A nanobody against a Streptomyces DHHA1 domain-containing protein

An aspartate on a helix stands out in this site, a negative charge amid mostly nonpolar side chains beside an exposed strand edge. The target is a DHHA1 domain-containing protein from Streptomyces, possibly just one domain of it, and the binder is a nanobody. All structures and outcomes here are computed, so experiments could tell a different story.

Target: ATDVDGTLVVTATTDGDARALALAVRERLPATRPGVVVVGSPAGERATLVAAVNGAARSAGRDASALVKRLLDGRGGGSPELAQGGGIPSDRLPGTLDSVPALLFRA

Starting nanobody: QVQLQESGGGLVQAGGSLRLSCAVSGSTESVDRTDWYRQAPGKQRELVASLYSDGRTNYADSVKGRFTITRDNAKNTVYLQMNSLKPEDTAVYYCHANDIVDRRYEIAIHYWGQGTQVTVSS

In silico complex, binder last:
């Protein structure tokens, strides 16, 4: 089957403000297409994840807080539109970001 | 924009072989990785094989030695050769591409194909 609802998934990494980058990327997504953004920010040995979803993604049932909790084994939180969590080892950040597209399509 | 189109799925008896194709079109210069995933009914979509732009490959343990991912650059097509198929390989197979659009922030747009069904009978 094709991608459910045509969700666009964008991942990124920054040494800076992950929340600001997630919001900036979300603003650039087409408003008519469900969009999910996940940004990681390593800080020494630990990293933070931020997830942001646009309005179309919310209408399609995507929830940023649920996504963060799945990525962080139940940790993290926020709103359905914007959520974050930390405490993952920085060397695990690339693999965590690579897992995002597949997690969106679980049955 | 990147578009992915899978083909080559079908019904095959255990022990048999299939080759899946993923035609990659559009603005493909920044695609860093093309992958095959699969999803069986009731299970989470899982990575099967990866092919990086520099030629590196990676495989899930469950398919090592049986599946091979390759690329034909002239056709801009990525293949998954599946040998010694088992009933547990039954799934919808999806092509995925990781298009790096900003290297400073490693901003990656993720694209998926529609999937192609592989059914392995005993």
């Amino acid at each position: 089957a094709t991608d459910v609802d045509g969700t666009l998934v964008v991942t990124a990494t920054t040494d800076g403000d992950a929340r600001a980058l997630a919001l900036a990327v979300r603003e650039r997504l087409p408003a008519t297409r469900p969009g999910v953004v996940v940004v990681g920010s390593p800080a020494g040995e630990r990293a933070t994840l931020v997830a942001a979803v646009n309005g179309a993604a919310r209408s399609a049932g995507r929830d940023a807080s649920a996504l963060v909790k799945r990525l962080l084994d139940g940790r993290g939180g926020g709103s359905p539109e914007l959520a974050q969590g930390g405490g993952i080892p920085s060397d695990r950040l690339p693999g965590t970001l690579d897992s995002v597209p597949a997690l969106l399509f679980r049955a | 924009q990147v578009q992915l189109q899978e083909s080559g799925g079908g019904l095959v008896q255990a022990g048999g072989s299939l080759r899946l194709s993923c035609a990659v079109s559009g603005s493909t210069e920044s695609v860093d990785r093309t992958d095959w995933y699969r999803q069986a009914p009731g299970k989470q979509r899982e990575l099967v094989a990866s092919l990086y732009s520099d030629g590196r490959t990676n495989y899930a343990d469950s398919v090592k030695g049986r599946f091979t991912i390759t690329r034909d650059n002239a056709k801009n097509t990525v293949y998954l050769q599946m040998n010694s198929l088992k009933p547990e390989d039954t799934a919808v197979y999806y092509c995925h591409a990781n298009d790096i659009v900003d290297r400073r922030y490693e901003i990656a747009i993720h694209y998926w194909g529609q999937g192609t069904q592989v059914t392995v009978s005993s």

Numbering runs sequentially along each chain, without an antibody scheme. At the start, the nanobody's CDR3 lies along the target strand, with backbone hydrogen bonds from Tyr105, Ala108 and His110 to the target's Thr13, Thr11 and Val9, respectively. Arg33 in CDR1 pairs with that aspartate, Asp98. Framework residues Tyr37, Arg45 and Trp112 cover the target's Pro101, Ala102 and Phe105. Each mutant is built on and compared with the reference, the best design so far.

1. With Y105K in CDR3, predicted affinity falls. Tyr105 rests against the target's Thr14 and Leu21, whereas lysine keeps only the backbone hydrogen bond to Thr13. Its flexible, charged side chain seems unable to settle on that surface.

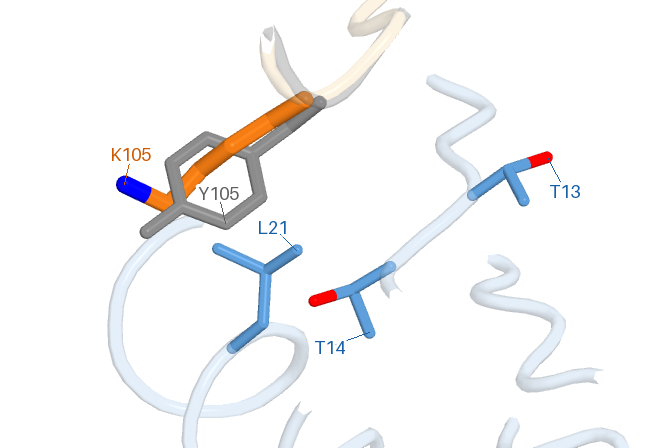
Y105K beside target Thr13, Thr14 and Leu21, with the old side chain gray, the new one orange and target residues blue. Only one of the repeated predictions is pictured each time, with dashes for its possible hydrogen bonds; the text goes by what most predictions agree on, which may be fewer bonds.

2. H96D, at the base of CDR3, sends predicted affinity down sharply. His96 only grazes the target's Pro101, yet the aspartate mutant has no reliable placement on the target. So light a contact hardly explains this; a negative charge may be unwelcome near the acidic helix, or histidine may support the loop.

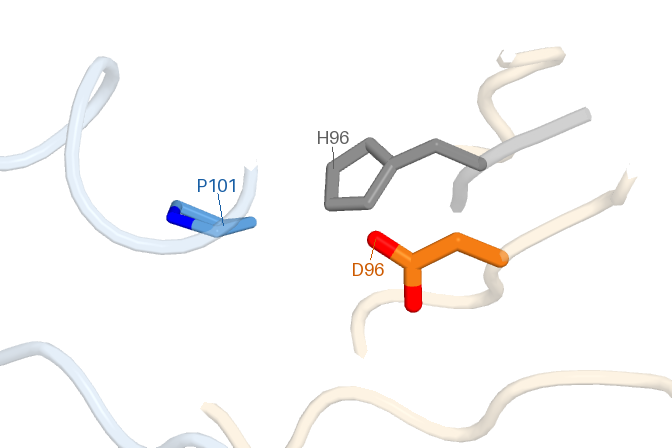
H96D with target Pro101.

3. Predicted affinity falls steeply with E106G. Glu106 in CDR3 leans on the target's Thr13, and with glycine the complex has no dependable arrangement. Glycine removes the side chain and frees the backbone, which probably unsettles a segment that pairs with the target strand.

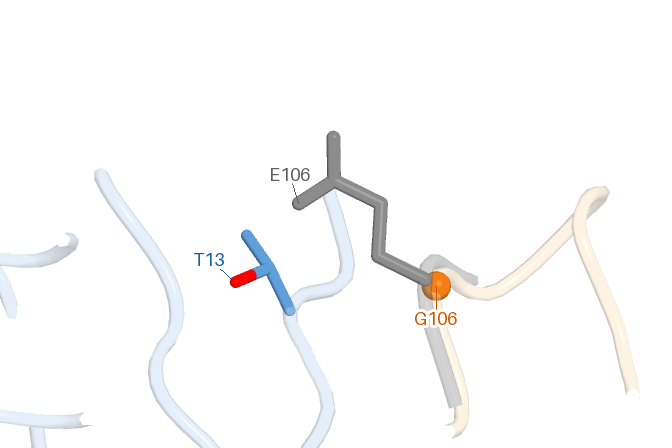
E106G with target Thr13.

4. R33N in CDR1 brings a large fall in predicted affinity. Arg33 forms a salt bridge with the target's Asp98, while the shorter, neutral asparagine makes no lasting contact. The charge pair appears to be an anchor.

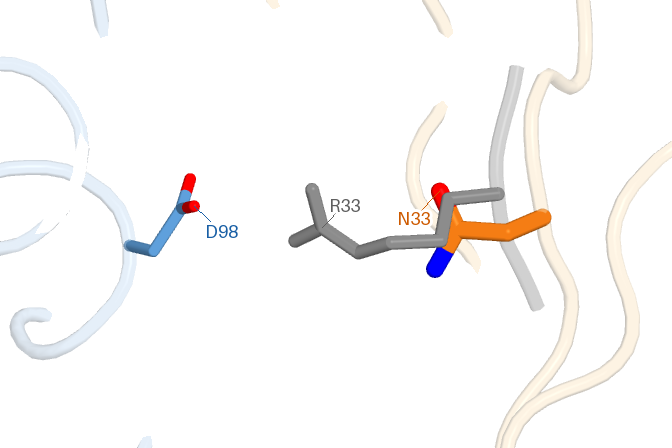
R33N with target Asp98.

5. For R33D, predicted affinity also falls a long way. The salt bridge to the target's Asp98 is gone, and the nanobody cannot be placed with confidence. Repulsion between the acids is plausible, although asparagine suggests that losing arginine is costly enough by itself.

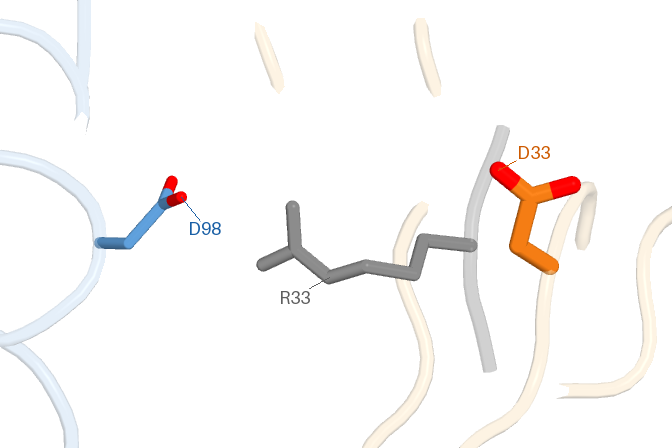
R33D with target Asp98.

6. With I109V in CDR3, predicted affinity rises. Isoleucine only brushes the target's Leu8, Val9 and Val10; valine packs against Leu8, and the binder's Trp112 gains contact with target Ala102. Valine keeps the branching that suits a strand while shedding a carbon, perhaps letting the loop sit more snugly. This mutant becomes the reference.

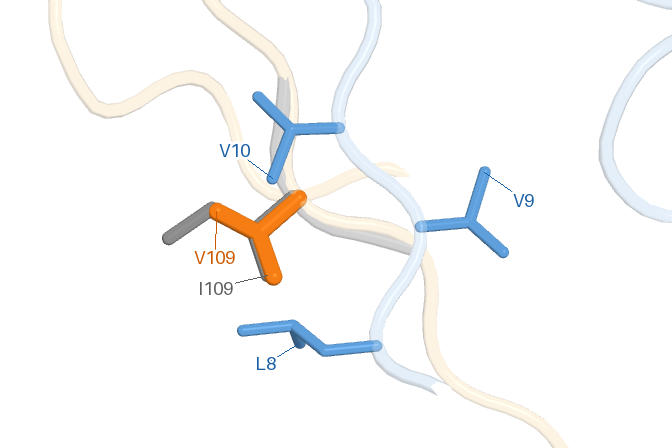
I109V with target Leu8, Val9 and Val10.

7. I107R makes predicted affinity fall heavily. Ile107 in CDR3 sits against the target's Ala12, and the arginine mutant finds no convincing binding position. A long, charged side chain is probably a poor match for this small nonpolar contact.

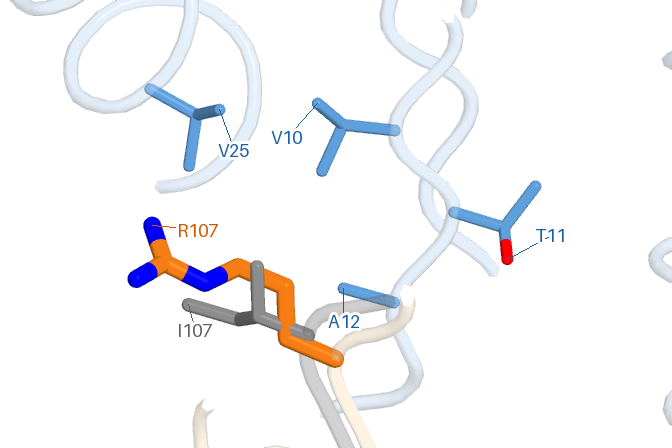
I107R with target Val10, Thr11, Ala12 and Val25.

8. Under Y105L, predicted affinity falls markedly. Tyrosine's packing and backbone hydrogen bond give way to glancing contacts with the target's Ala12, Thr13 and Leu21. Hydrophobicity alone seems insufficient here, and the lost bond to Thr13 may explain why leucine costs more than lysine did.

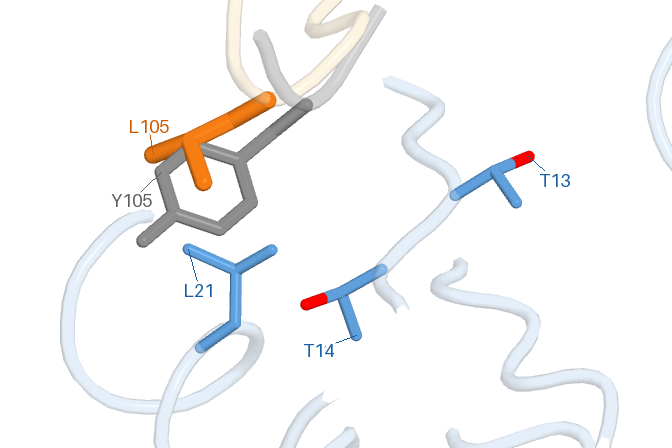
Y105L with target Thr13, Thr14 and Leu21.

9. A large fall in predicted affinity follows I107W. Isoleucine's contact with the target's Ala12 gives way to an uncertain complex. Tryptophan is largely nonpolar but much bulkier, so this result and the arginine one both suggest limited room.

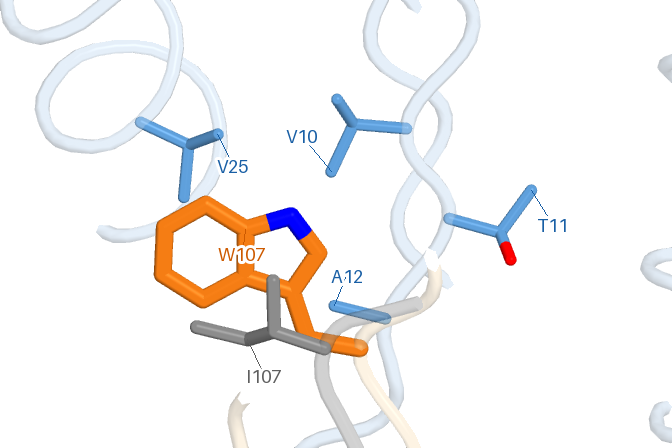
I107W laid onto the reference pose, with target Val10, Thr11, Ala12 and Val25.

10. Predicted affinity falls far with H110L in CDR3. In the reference, His110 pairs its backbone with the target's Val9, hydrogen-bonds to Thr11, and packs against Val9, Val10, Thr11 and Pro101. With leucine, no trustworthy pose emerges. It has neither a flat ring nor a polar group, and either absence could matter.

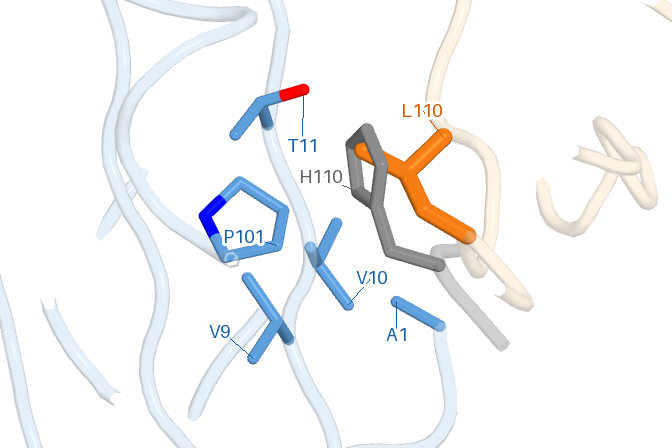
H110L with target Ala1, Val9, Val10, Thr11 and Pro101.

11. N98R in the binder's CDR3 makes predicted affinity rise. Asn98 has no persistent contact, but arginine forms a salt bridge with the target's Asp98, which happens to share its number. Binder Gln44 also gains a hydrogen bond to the backbone of target Ala102, while His110 lets go of target Val10 and Trp112 of Ala102. The added charge pair is the likeliest source of the gain, and the mutation joins I109V in the reference.

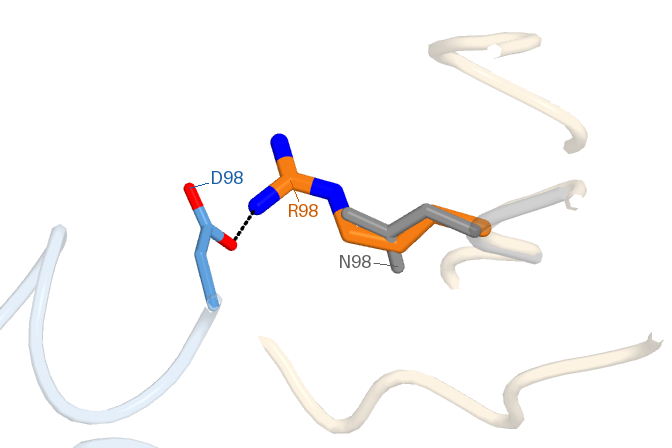
Binder mutation N98R with target Asp98.

12. R33N, now alongside the binder's Arg98, again produces a steep fall in predicted affinity. As before, arginine's salt bridge to the target's Asp98 is lost and asparagine holds no contact. The new CDR3 arginine apparently cannot stand in for the one in CDR1.

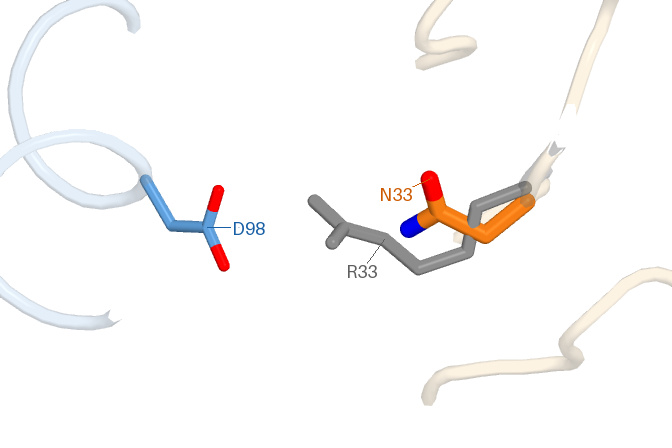
R33N with target Asp98.

13. With Y105D, predicted affinity is about unchanged. Aspartate keeps the backbone bond to the target's Thr13 and the packing on Leu21, and replaces tyrosine's packing on Thr14 with a hydrogen bond. It also comes close to the target's Asp15, a like charge that may offset any benefit. A ring therefore seems dispensable if these contacts survive, although lysine and leucine were tried on earlier references. Tyr105 stays.

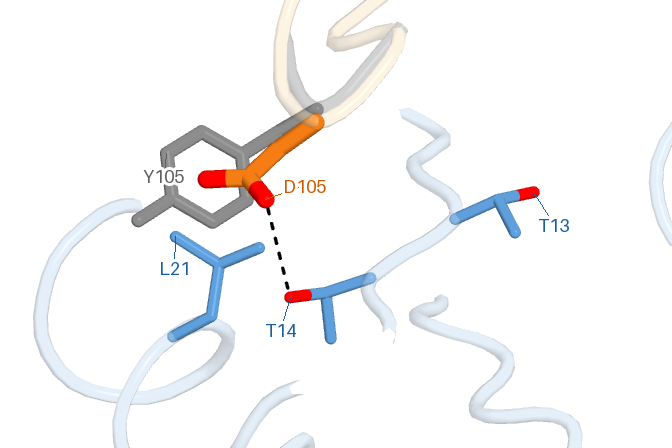
Y105D with target Thr13, Thr14 and Leu21.

14. Predicted affinity falls sharply for I107P. Isoleucine's packing on the target's Ala12 is replaced by no clear binding mode. Bulk is an unlikely cause this time; proline restricts the backbone and probably distorts the segment running along the target strand.

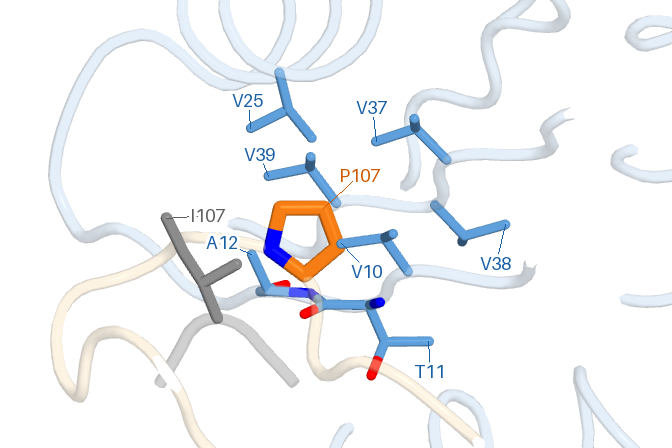
I107P laid onto the reference pose, with target Val10, Thr11, Ala12, Val25, Val37, Val38 and Val39.

15. With H110Y, predicted affinity rises. Tyrosine retains histidine's hydrogen bonds to the target's Val9 and Thr11 and its packing on Val9, Thr11 and Pro101, and adds a hydrogen bond to Asp98. The longer polar ring seems well suited to spanning strand and helix. Elsewhere, binder His96 gains packing on Pro101, Glu106 regains Thr13 and Trp112 regains Ala102, while Ile107 loses Ala12. The reference now includes Tyr110.

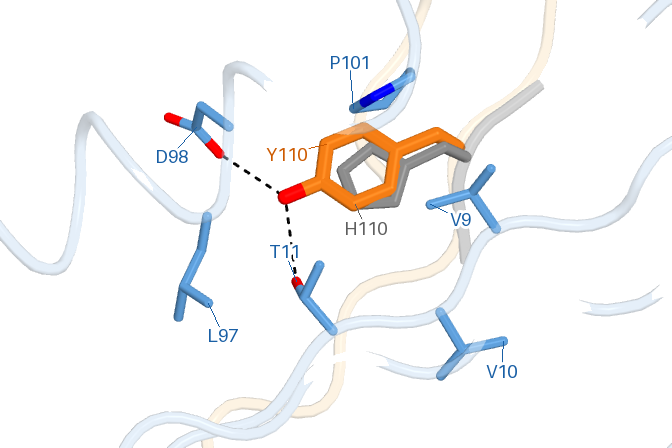
H110Y with target Val9, Val10, Thr11, Leu97, Asp98 and Pro101.

16. Y110L causes a large fall in predicted affinity. Tyrosine links the target's Val9 and Thr11 to Asp98 and Pro101, whereas the leucine mutant again lacks a credible pose. Both histidine and tyrosine outperform it, which points to a preference for an aromatic ring that can hydrogen-bond.

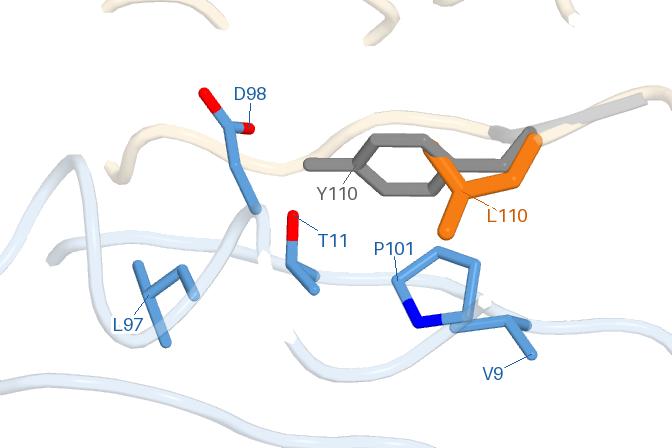
Y110L laid onto the reference pose, with target Val9, Thr11, Leu97, Asp98 and Pro101.

17. R98K in the binder leaves predicted affinity essentially level. Lysine, like arginine, packs against the target's Asp98 and forms a salt bridge with it, and binder Tyr110 picks up packing on the same aspartate. Positive charge and reach seem to matter more than the particular side chain. The reference keeps Arg98.

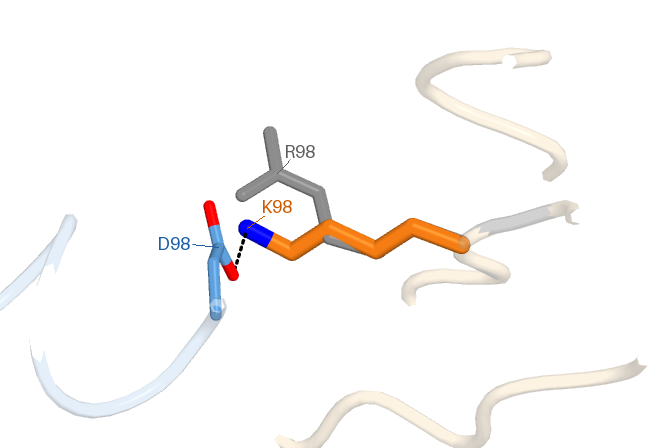
Binder mutation R98K with target Asp98.

The best design overall carries I109V, N98R and H110Y. Its predicted affinity is far above that of the starting nanobody, and its interface is modelled with confidence.

Final nanobody: QVQLQESGGGLVQAGGSLRLSCAVSGSTESVDRTDWYRQAPGKQRELVASLYSDGRTNYADSVKGRFTITRDNAKNTVYLQMNSLKPEDTAVYYCHARDIVDRRYEIAVYYWGQGTQVTVSS

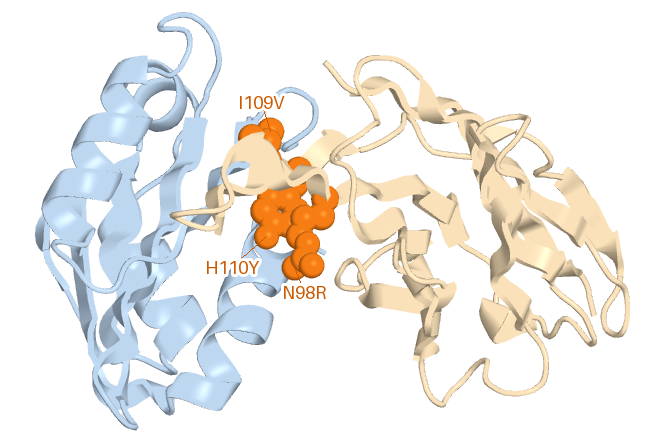
The whole final complex, with the target pale blue, the binder pale orange and side chains that differ from the start as orange spheres.

Against this target, the predictions favor a CDR3 that pairs with the exposed strand while surrounding the target's Asp98 with complementary groups. That means arginine at binder position 33, arginine or lysine at 98, and a polar aromatic at 110, where tyrosine does better than histidine. Along the strand, they favor valine over isoleucine at 109, and tyrosine or aspartate at 105, both of which hold the target's Thr13 and Leu21. His96, Glu106 and Ile107 are worth keeping, though Ile107 no longer packs on target Ala12 in the final model and may partly serve to shape the loop.

The framework completes the modelled interface: Tyr37, Arg45 and Trp112 cover the target's Pro101, Ala102 and Phe105, and Gln39 hydrogen-bonds to the backbone of target Arg106. None of these framework residues was mutated, so their preferences remain open. The predictions argue against asparagine or aspartate at binder position 33, aspartate at 96, lysine or leucine at 105, glycine at 106, arginine, tryptophan or proline at 107, and leucine at 110.